# An antibody Fv at the surface of a bacterial acylphosphatase

The starting design was an antibody Fv whose heavy chain (HC) and light chain (LC) sat across a helix of a bacterial acylphosphatase and the loops beside it.

Target sequence: MEKWHYLIKGKVQGVGFRWYVLNIARRIGISGWVKNLPDGRVEIVAESEPEQLELFTENIKKGHLGQNIYQINIEKAPATGKFKDFNISFS

Starting design: VH: EVTLKESGPALVKPTQTLTLTCTFSGFSKLASDEALGWIRQPPGKALEWLANIAGDDEKMYNPSLKNRLTISKDTSKNQVVLTMTNMDPVDTATYYCARANTLAIGVWGQGTMVTVSS VL: DIQMTQSPSSLSASVGDRVTITCLASEDILGFLAWYQQKPGKAPKLLIYAADTLESGVPSRFSGSGSGTDYTLTISSLQPEDFATYYCQQTLDFPLTFGGGTKVEIK

Backbone model:
Amino acid sequence: MEKWHYLIKGKVQGVGFRWYVLNIARRIGISGWVKNLPDGRVEIVAESEPEQLELFTENIKKGHLGQNIYQINIEKAPATGKFKDFNISFS
Amino acid sequence: EVTLKESGPALVKPTQTLTLTCTFSGFSKLASDEALGWIRQPPGKALEWLANIAGDDEKMYNPSLKNRLTISKDTSKNQVVLTMTNMDPVDTATYYCARANTLAIGVWGQGTMVTVSS
Amino acid sequence: DIQMTQSPSSLSASVGDRVTITCLASEDILGFLAWYQQKPGKAPKLLIYAADTLESGVPSRFSGSGSGTDYTLTISSLQPEDFATYYCQQTLDFPLTFGGGTKVEIK
């Protein structure tokens, strides 16, 4: 179990990108959250097995909104085990 | 019980701006994966999604409508408002208010028929 | 945009028949598909979400299946009240898009 922390730059707000990420995460069984940042980026925290996190990342890139992404930064760490499901965060 | 009810004009002339109001009840706020929105259906034709507004006011619009649409909500009045500019006879349709999550549109209003004719 | 192609556009069947309606997405929608029933003069009603999960209160004769781009709604034993137009919808990406509909008529 790992925790991947994403910072996503692109045309990723106001286009349903959080909805898109949520759908992919819930289908694969990823736990964590996604939120819009004030600077226009999207932040994701995702926890699962590394194979599932790779699949999650690939589906984000390959889907319709993948072409809206200019840059993805991912930092990897051991999972915290804190998340039971995947949600959109407003905070 | 969650309900949605559309109101607005039944007849609009070409070039005028349509304003539709949806009054909702049976809930106080949306879950983080929920939105309120609008779908239309021309007579005898398929459904077309128009716009959604999330609980944090993030708005999504059907890009085929080229900035003709504005969606807003007023939670103090339990209302969602759609404005559509430069109406044309091809925009004649039944307009539905809707509550959706990421999986489906679970709640539909009864719809309001809008005819665009000179 | 993800295009949804629904077939057939109409069909006629008898009460008790098994009815199958198909929906083809232009790209993989990962099972994010809903089915709606619409009777004349009424709003659509949700039947199935997430490709195969029955909405509460929907009769068990309705079922959904499929994955990737190919999805199916089945009515195992058609009833008189099942006269309606059926729509599929993908819920993966914006713009949200619907199939063209399938009108089910009883012979």

The HC set acidic side chains against target Arg18 and Arg26, and reached both the target's Gly14–Gly16 loop and its tail at Ile88 and Phe90. The LC lay against target Arg27 and His64, and the two chains met over target Trp19 and Asn23.

Antibody residues are marked HC or LC and numbered sequentially along each chain, not by an antibody scheme. All structures and effects described here were predicted by computation and assessed at the interface, not measured. Each trial made a substitution in the reference, meaning the best design up to that point.

## CDR-L3 beside target Trp19

Trial 1 made the substitution LC Phe94→His, and predicted binding was much stronger. Both rings rested against target Gly16 and Trp19, while neighbouring LC Asp93 gained a contact with target Leu65. A smaller, more polar ring may suit a site so close to loop backbone, although the contacts hardly explain the size of the gain. This variant became the reference.

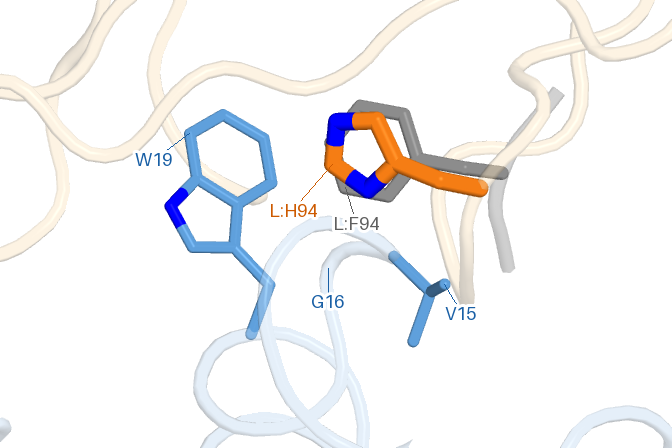
LC Phe94→His beside target Val15, Gly16 and Trp19, with the old side chain in gray, the new one in orange and target residues in blue. These views use one predicted model apiece and draw its polar contacts as dashes; some don't hold up in repeat predictions, and the text doesn't count them.

## CDR-H1 and CDR-H2 along the target's arginines and loops

In trial 2, HC Tyr61→Arg left predicted binding about the same. Neither side chain made lasting contact with the target from this CDR-H2 position, which probably explains why a new charge mattered so little. The reference kept tyrosine.

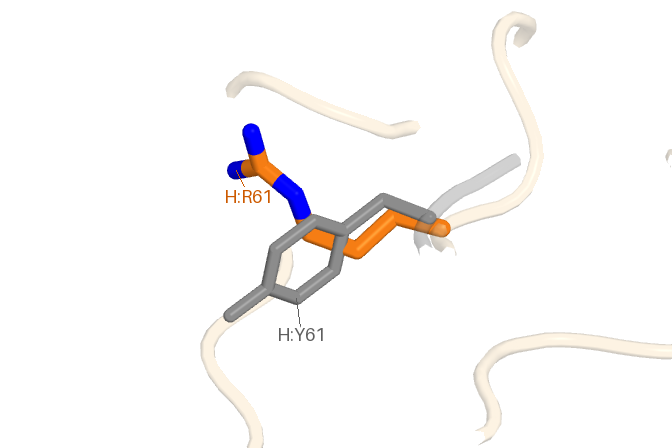
HC Tyr61→Arg, with no target residue near enough to be drawn.

Trial 3, HC Asp33→Tyr in CDR-H1, was predicted to destabilize the complex severely. Aspartate had formed a salt bridge with target Arg26, which a bulky, neutral tyrosine cannot replace. The variant could not be placed reliably on the target, so the lost charge pair is only an inferred cause. Aspartate stayed.

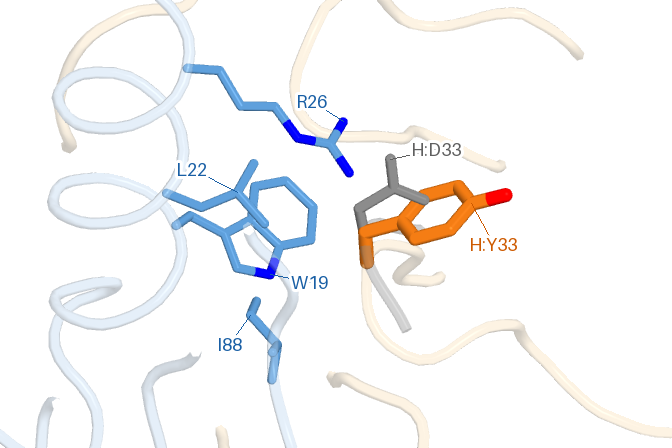
HC Asp33→Tyr among target Trp19, Leu22, Arg26 and Ile88.

Next door, HC Ser32→Phe was computed to be unfavorable in trial 4. Serine had hydrogen-bonded to the backbone of target Ile88 and touched both that residue and Phe90, whereas phenylalanine only leaned on Ile88. Elsewhere, a backbone hydrogen bond to target Asn23 was lost at LC Leu92 and gained at HC Thr102, and LC Leu92 met target Tyr20. The likeliest cost was the missing hydrogen-bond donor at position 32, and serine was retained.

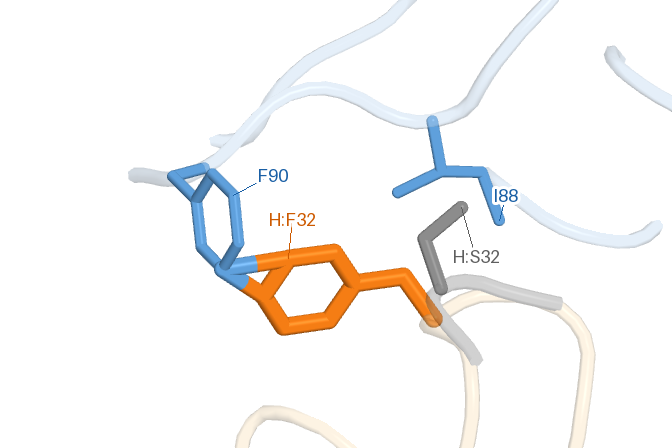
HC Ser32→Phe next to target Ile88 and Phe90.

With HC Glu58→Tyr in trial 5, the modelled interface deteriorated sharply. This CDR-H2 glutamate had paired with target Arg18, lain against Gly14, and hydrogen-bonded to Asn36 and the Gly14 backbone. The tyrosine variant had no dependable binding geometry. A carboxylate can engage a positive charge and nearby donors together, a role that a phenol presumably could not fill. The reference was unchanged.

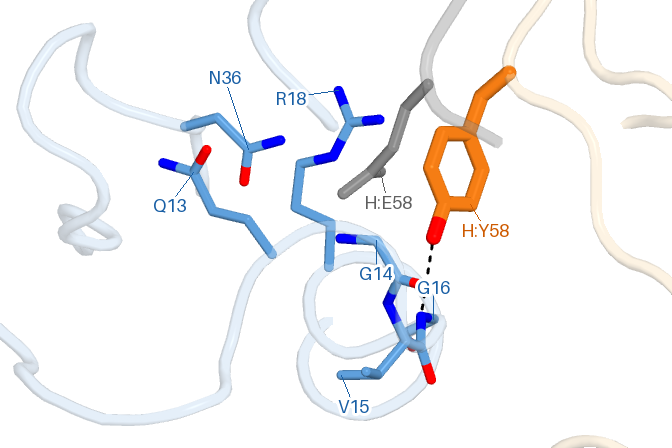
HC Glu58→Tyr with the target's Gln13–Gly16 loop, Arg18 and Asn36.

Trial 6 introduced HC Met60→Asp, giving what was expected to be a much weaker binder. Methionine had covered target Val15 and Gly16, and aspartate instead hydrogen-bonded to their backbone. Meanwhile, the backbones of LC Asp1 and LC Leu92 lost hydrogen bonds to target His64 and Asn23, respectively. New hydrogen bonds need not be a net gain: these apparently failed to repay the lost nonpolar packing and the cost of stripping water from a charge. Methionine was kept.

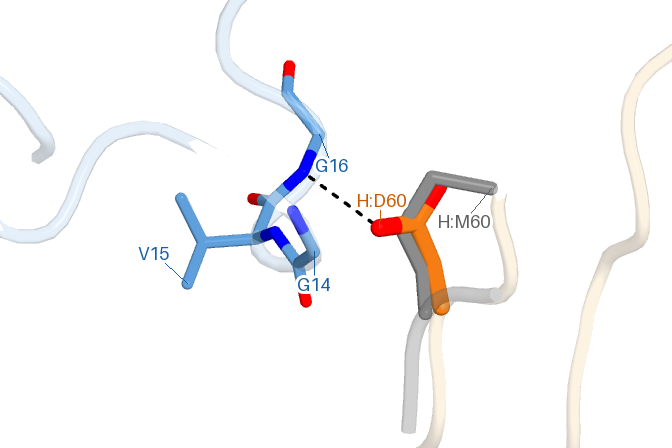
HC Met60→Asp against target Gly14, Val15 and Gly16.

In trial 7, HC Asp56→Trp was computed to be highly unfavorable. Aspartate had made a salt bridge with target Arg18 while resting against Phe90. How the tryptophan variant would sit remained uncertain, so lost charge and added bulk are both plausible causes. It was not carried forward.

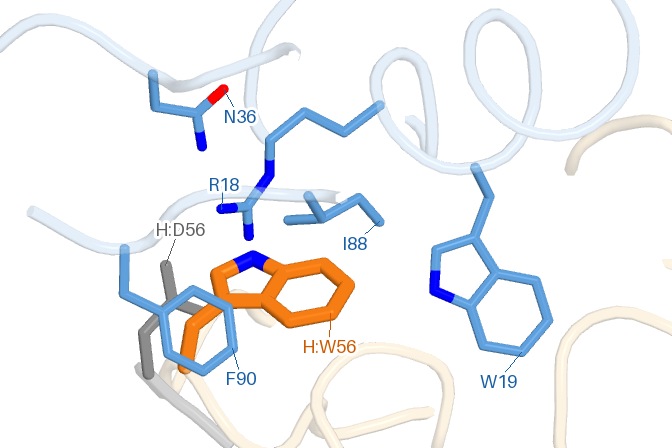
HC Asp56→Trp laid onto the reference's pose, with target Arg18, Trp19, Asn36, Ile88 and Phe90.

## CDR-L1 and CDR-L3 around target Asn23 and His64

Trial 8, LC Phe32→Tyr in CDR-L1, was predicted to stabilize the complex. Phenylalanine had lain against target Asn23 and Arg27. Tyrosine gave up Arg27 but stayed on Asn23 and hydrogen-bonded to its backbone, suggesting that the added hydroxyl anchored the ring to the helix. LC Leu92 and LC Leu96 gained contacts with target Tyr20 and Trp19, respectively, while HC Met60 lost target Gly16 and LC Asp1 and Ile2 lost target His64. The variant became the reference.

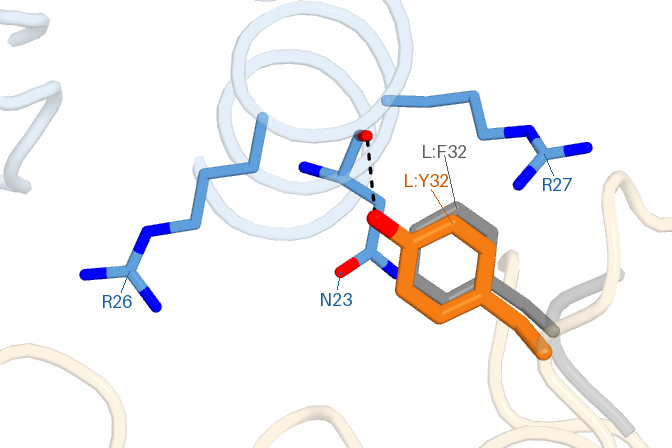
LC Phe32→Tyr alongside target Asn23, Arg26 and Arg27.

After LC Asp93→Val in trial 9, the modelled interface improved. In the reference, this CDR-L3 aspartate had touched target Tyr20, His64 and Leu65 and hydrogen-bonded to His64. Valine kept the same neighbours without that bond, and its nonpolar surface probably suited the largely hydrophobic patch better. Target His64 gained a hydrogen bond with LC Glu27 and contact with LC Ile2, HC Met60 regained target Gly16, and LC Leu92 left target Tyr20. Valine joined LC His94 and Tyr32 in the reference.

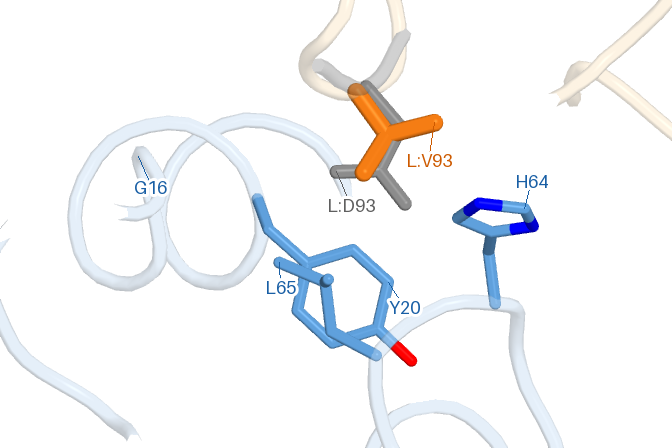
LC Asp93→Val with target Gly16, Tyr20, His64 and Leu65.

Trial 10 made LC Leu30→Ser in CDR-L1, and predicted binding was much weaker. Leucine had only grazed target Ile24, Arg27 and Asn59, whereas serine settled against Arg27. However, HC Thr102 lost its packing against target Asn23, as did LC Ile2 and Glu27 against target His64. The local contacts do not explain so large an effect; leucine may have supported the shape of its loop. It stayed in the reference.

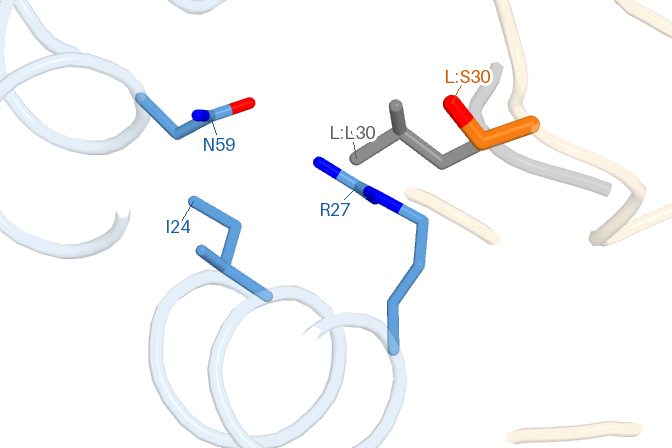
LC Leu30→Ser near target Ile24, Arg27 and Asn59.

In trial 11, the reversal LC Tyr32→Phe was computed to be unfavorable. The ring recovered target Arg27 but lost its hydrogen bond to the Asn23 backbone. Packing also disappeared between HC Met60 and target Gly16, HC Thr102 and target Asn23, and LC Leu96 and target Trp19. The hydroxyl thus appeared useful with either residue at LC position 93, and tyrosine was kept.

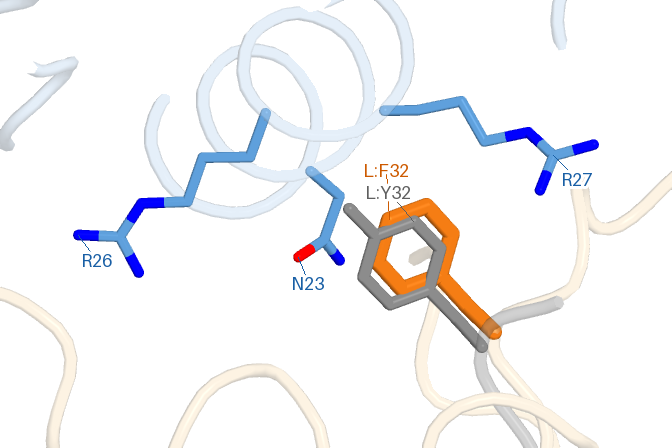
LC Tyr32→Phe alongside target Asn23, Arg26 and Arg27.

## The HC loops from target Phe90 to the helix

Trial 12, HC Gly55→Arg in CDR-H2, was computed to be roughly neutral. Glycine had been at the edge of contact with target Phe90. Arginine lay against that ring, but HC Ser32 lost its hydrogen bond to the target Ile88 backbone. Gain and loss may have cancelled, and glycine remained.

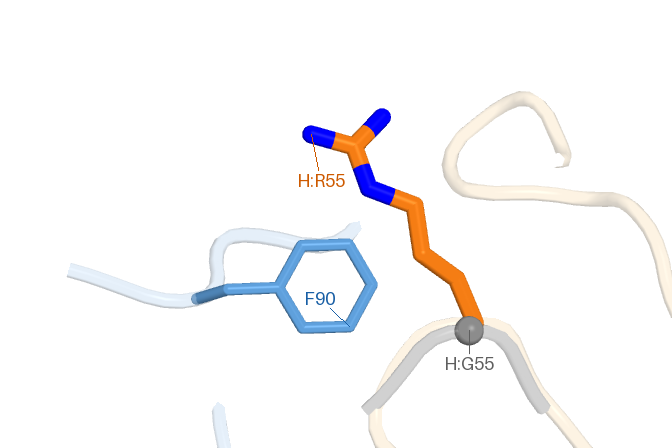
HC Gly55→Arg beside target Phe90.

With HC Ser32→His in trial 13, predicted binding was essentially unchanged. Histidine preserved the hydrogen bond to the target Ile88 backbone, added one to Asn87, and touched Leu22, Asn87 and Ile88, though no longer Phe90. Set beside the phenylalanine result, this suggests that hydrogen bonding mattered more here than small size. The reference kept serine.

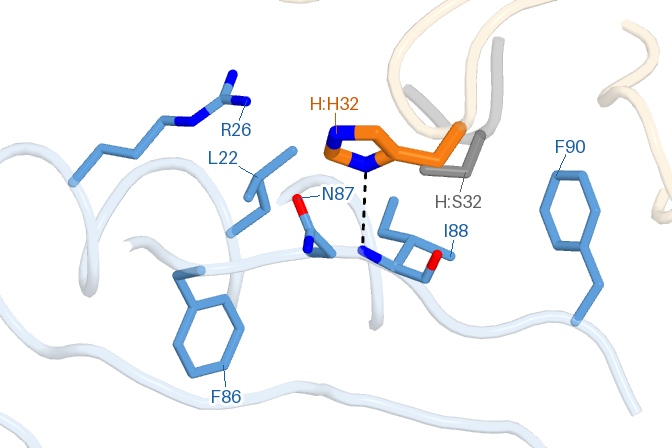
HC Ser32→His among target Leu22, Arg26, Phe86, Asn87, Ile88 and Phe90.

In trial 14, HC Met60→Gly was predicted to destabilize the complex greatly. Without a side chain, the position no longer held target Val15 and Gly16, and LC Leu96 also lost target Trp19. Glycine and aspartate both removed methionine's nonpolar cover over this loop, making that loss the simplest shared explanation. Methionine again stayed.

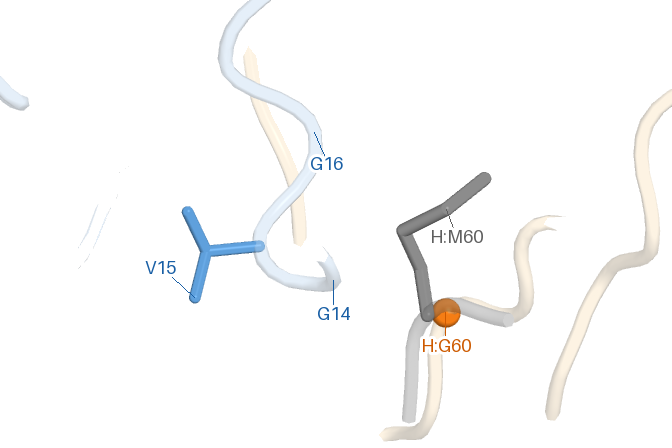
HC Met60→Gly at target Gly14, Val15 and Gly16.

Trial 15 placed HC Thr102→Tyr in CDR-H3, and the variant was expected to be a weaker binder. Threonine had fitted against target Trp19, Leu22 and Asn23, hydrogen-bonding to Asn23. Tyrosine kept Trp19 and Leu22 but moved its other contact and its hydrogen bond to Arg26, while LC Leu96 lost target Trp19. The shorter side chain seemed better matched to the place where the chains meet, and it was retained.

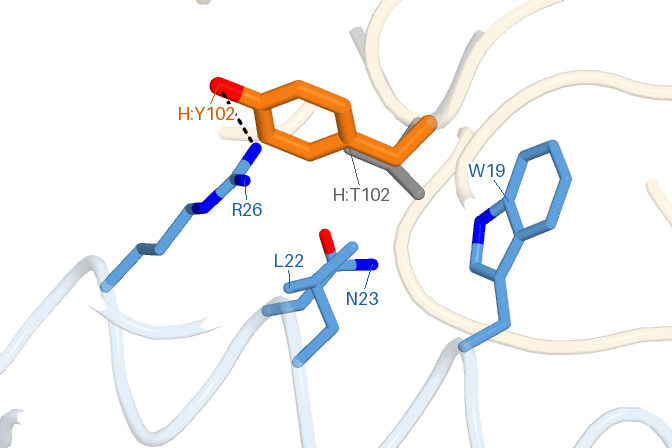
HC Thr102→Tyr facing target Trp19, Leu22, Asn23 and Arg26.

## CDR-L3 at target Gly16 and Trp19

Trial 16 made the reversal LC His94→Phe, and the modelled interface deteriorated greatly. Either ring again met target Gly16 and Trp19. LC Leu92 gained packing against target Asn23, but LC Val93 lost target Leu65 and LC Leu96 lost target Trp19. In both directions of this exchange, histidine went with contact between position 93 and target Leu65, so it may have helped seat the whole loop. Histidine was kept.

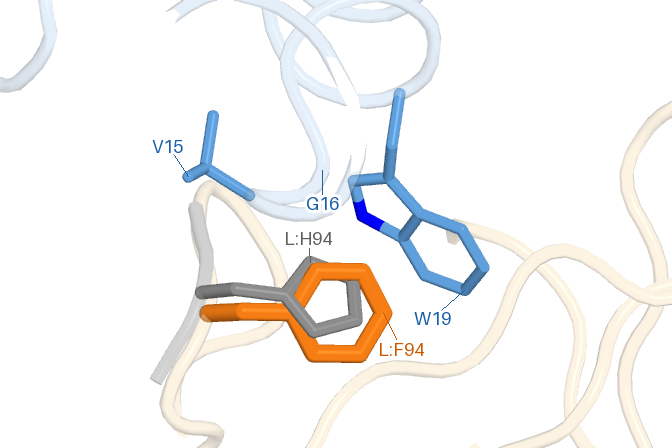
LC His94→Phe beside target Val15, Gly16 and Trp19.

## The interface as a whole

The best design overall was the reference established in trial 9, carrying LC Phe32→Tyr, LC Asp93→Val and LC Phe94→His with an unchanged HC. Its predicted binding was much stronger than that of the starting design, and its interface was modelled with confidence.

Final design: VH: EVTLKESGPALVKPTQTLTLTCTFSGFSKLASDEALGWIRQPPGKALEWLANIAGDDEKMYNPSLKNRLTISKDTSKNQVVLTMTNMDPVDTATYYCARANTLAIGVWGQGTMVTVSS VL: DIQMTQSPSSLSASVGDRVTITCLASEDILGYLAWYQQKPGKAPKLLIYAADTLESGVPSRFSGSGSGTDYTLTISSLQPEDFATYYCQQTLVHPLTFGGGTKVEIK

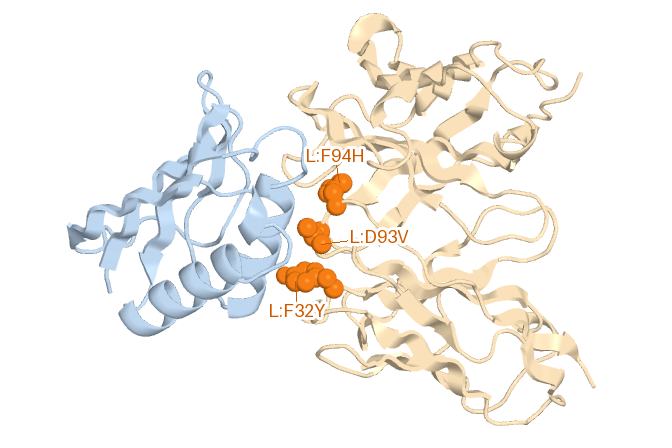
The whole final complex, with the target in pale blue, the binder in pale orange and the side chains that differ from the start as orange spheres.

On the HC, the predictions favor acidic side chains facing the target's arginines: Asp33 for target Arg26, and Asp56 and Glu58 for target Arg18. They also favor nonpolar HC Met60 over target Val15 and Gly16, compact HC Thr102 at target Asn23, and a hydrogen-bonding serine or histidine at HC position 32 for the target Ile88 backbone. HC positions 55 and 61 each tolerated arginine without predicted benefit.

On the LC, they favor His94 against target Gly16 and Trp19, nonpolar Val93 on the patch of target Tyr20, His64 and Leu65, and Tyr32 with its hydroxyl reaching the target Asn23 backbone. LC Leu30 was preferred to serine despite making little direct contact.

The predictions argue against trading the HC's interface acids for large aromatics, charging or removing the side chain at HC position 60, and enlarging HC Thr102 to tyrosine. They also disfavor phenylalanine at HC position 32 and LC positions 32 and 94, where side chains with a polar group fared better.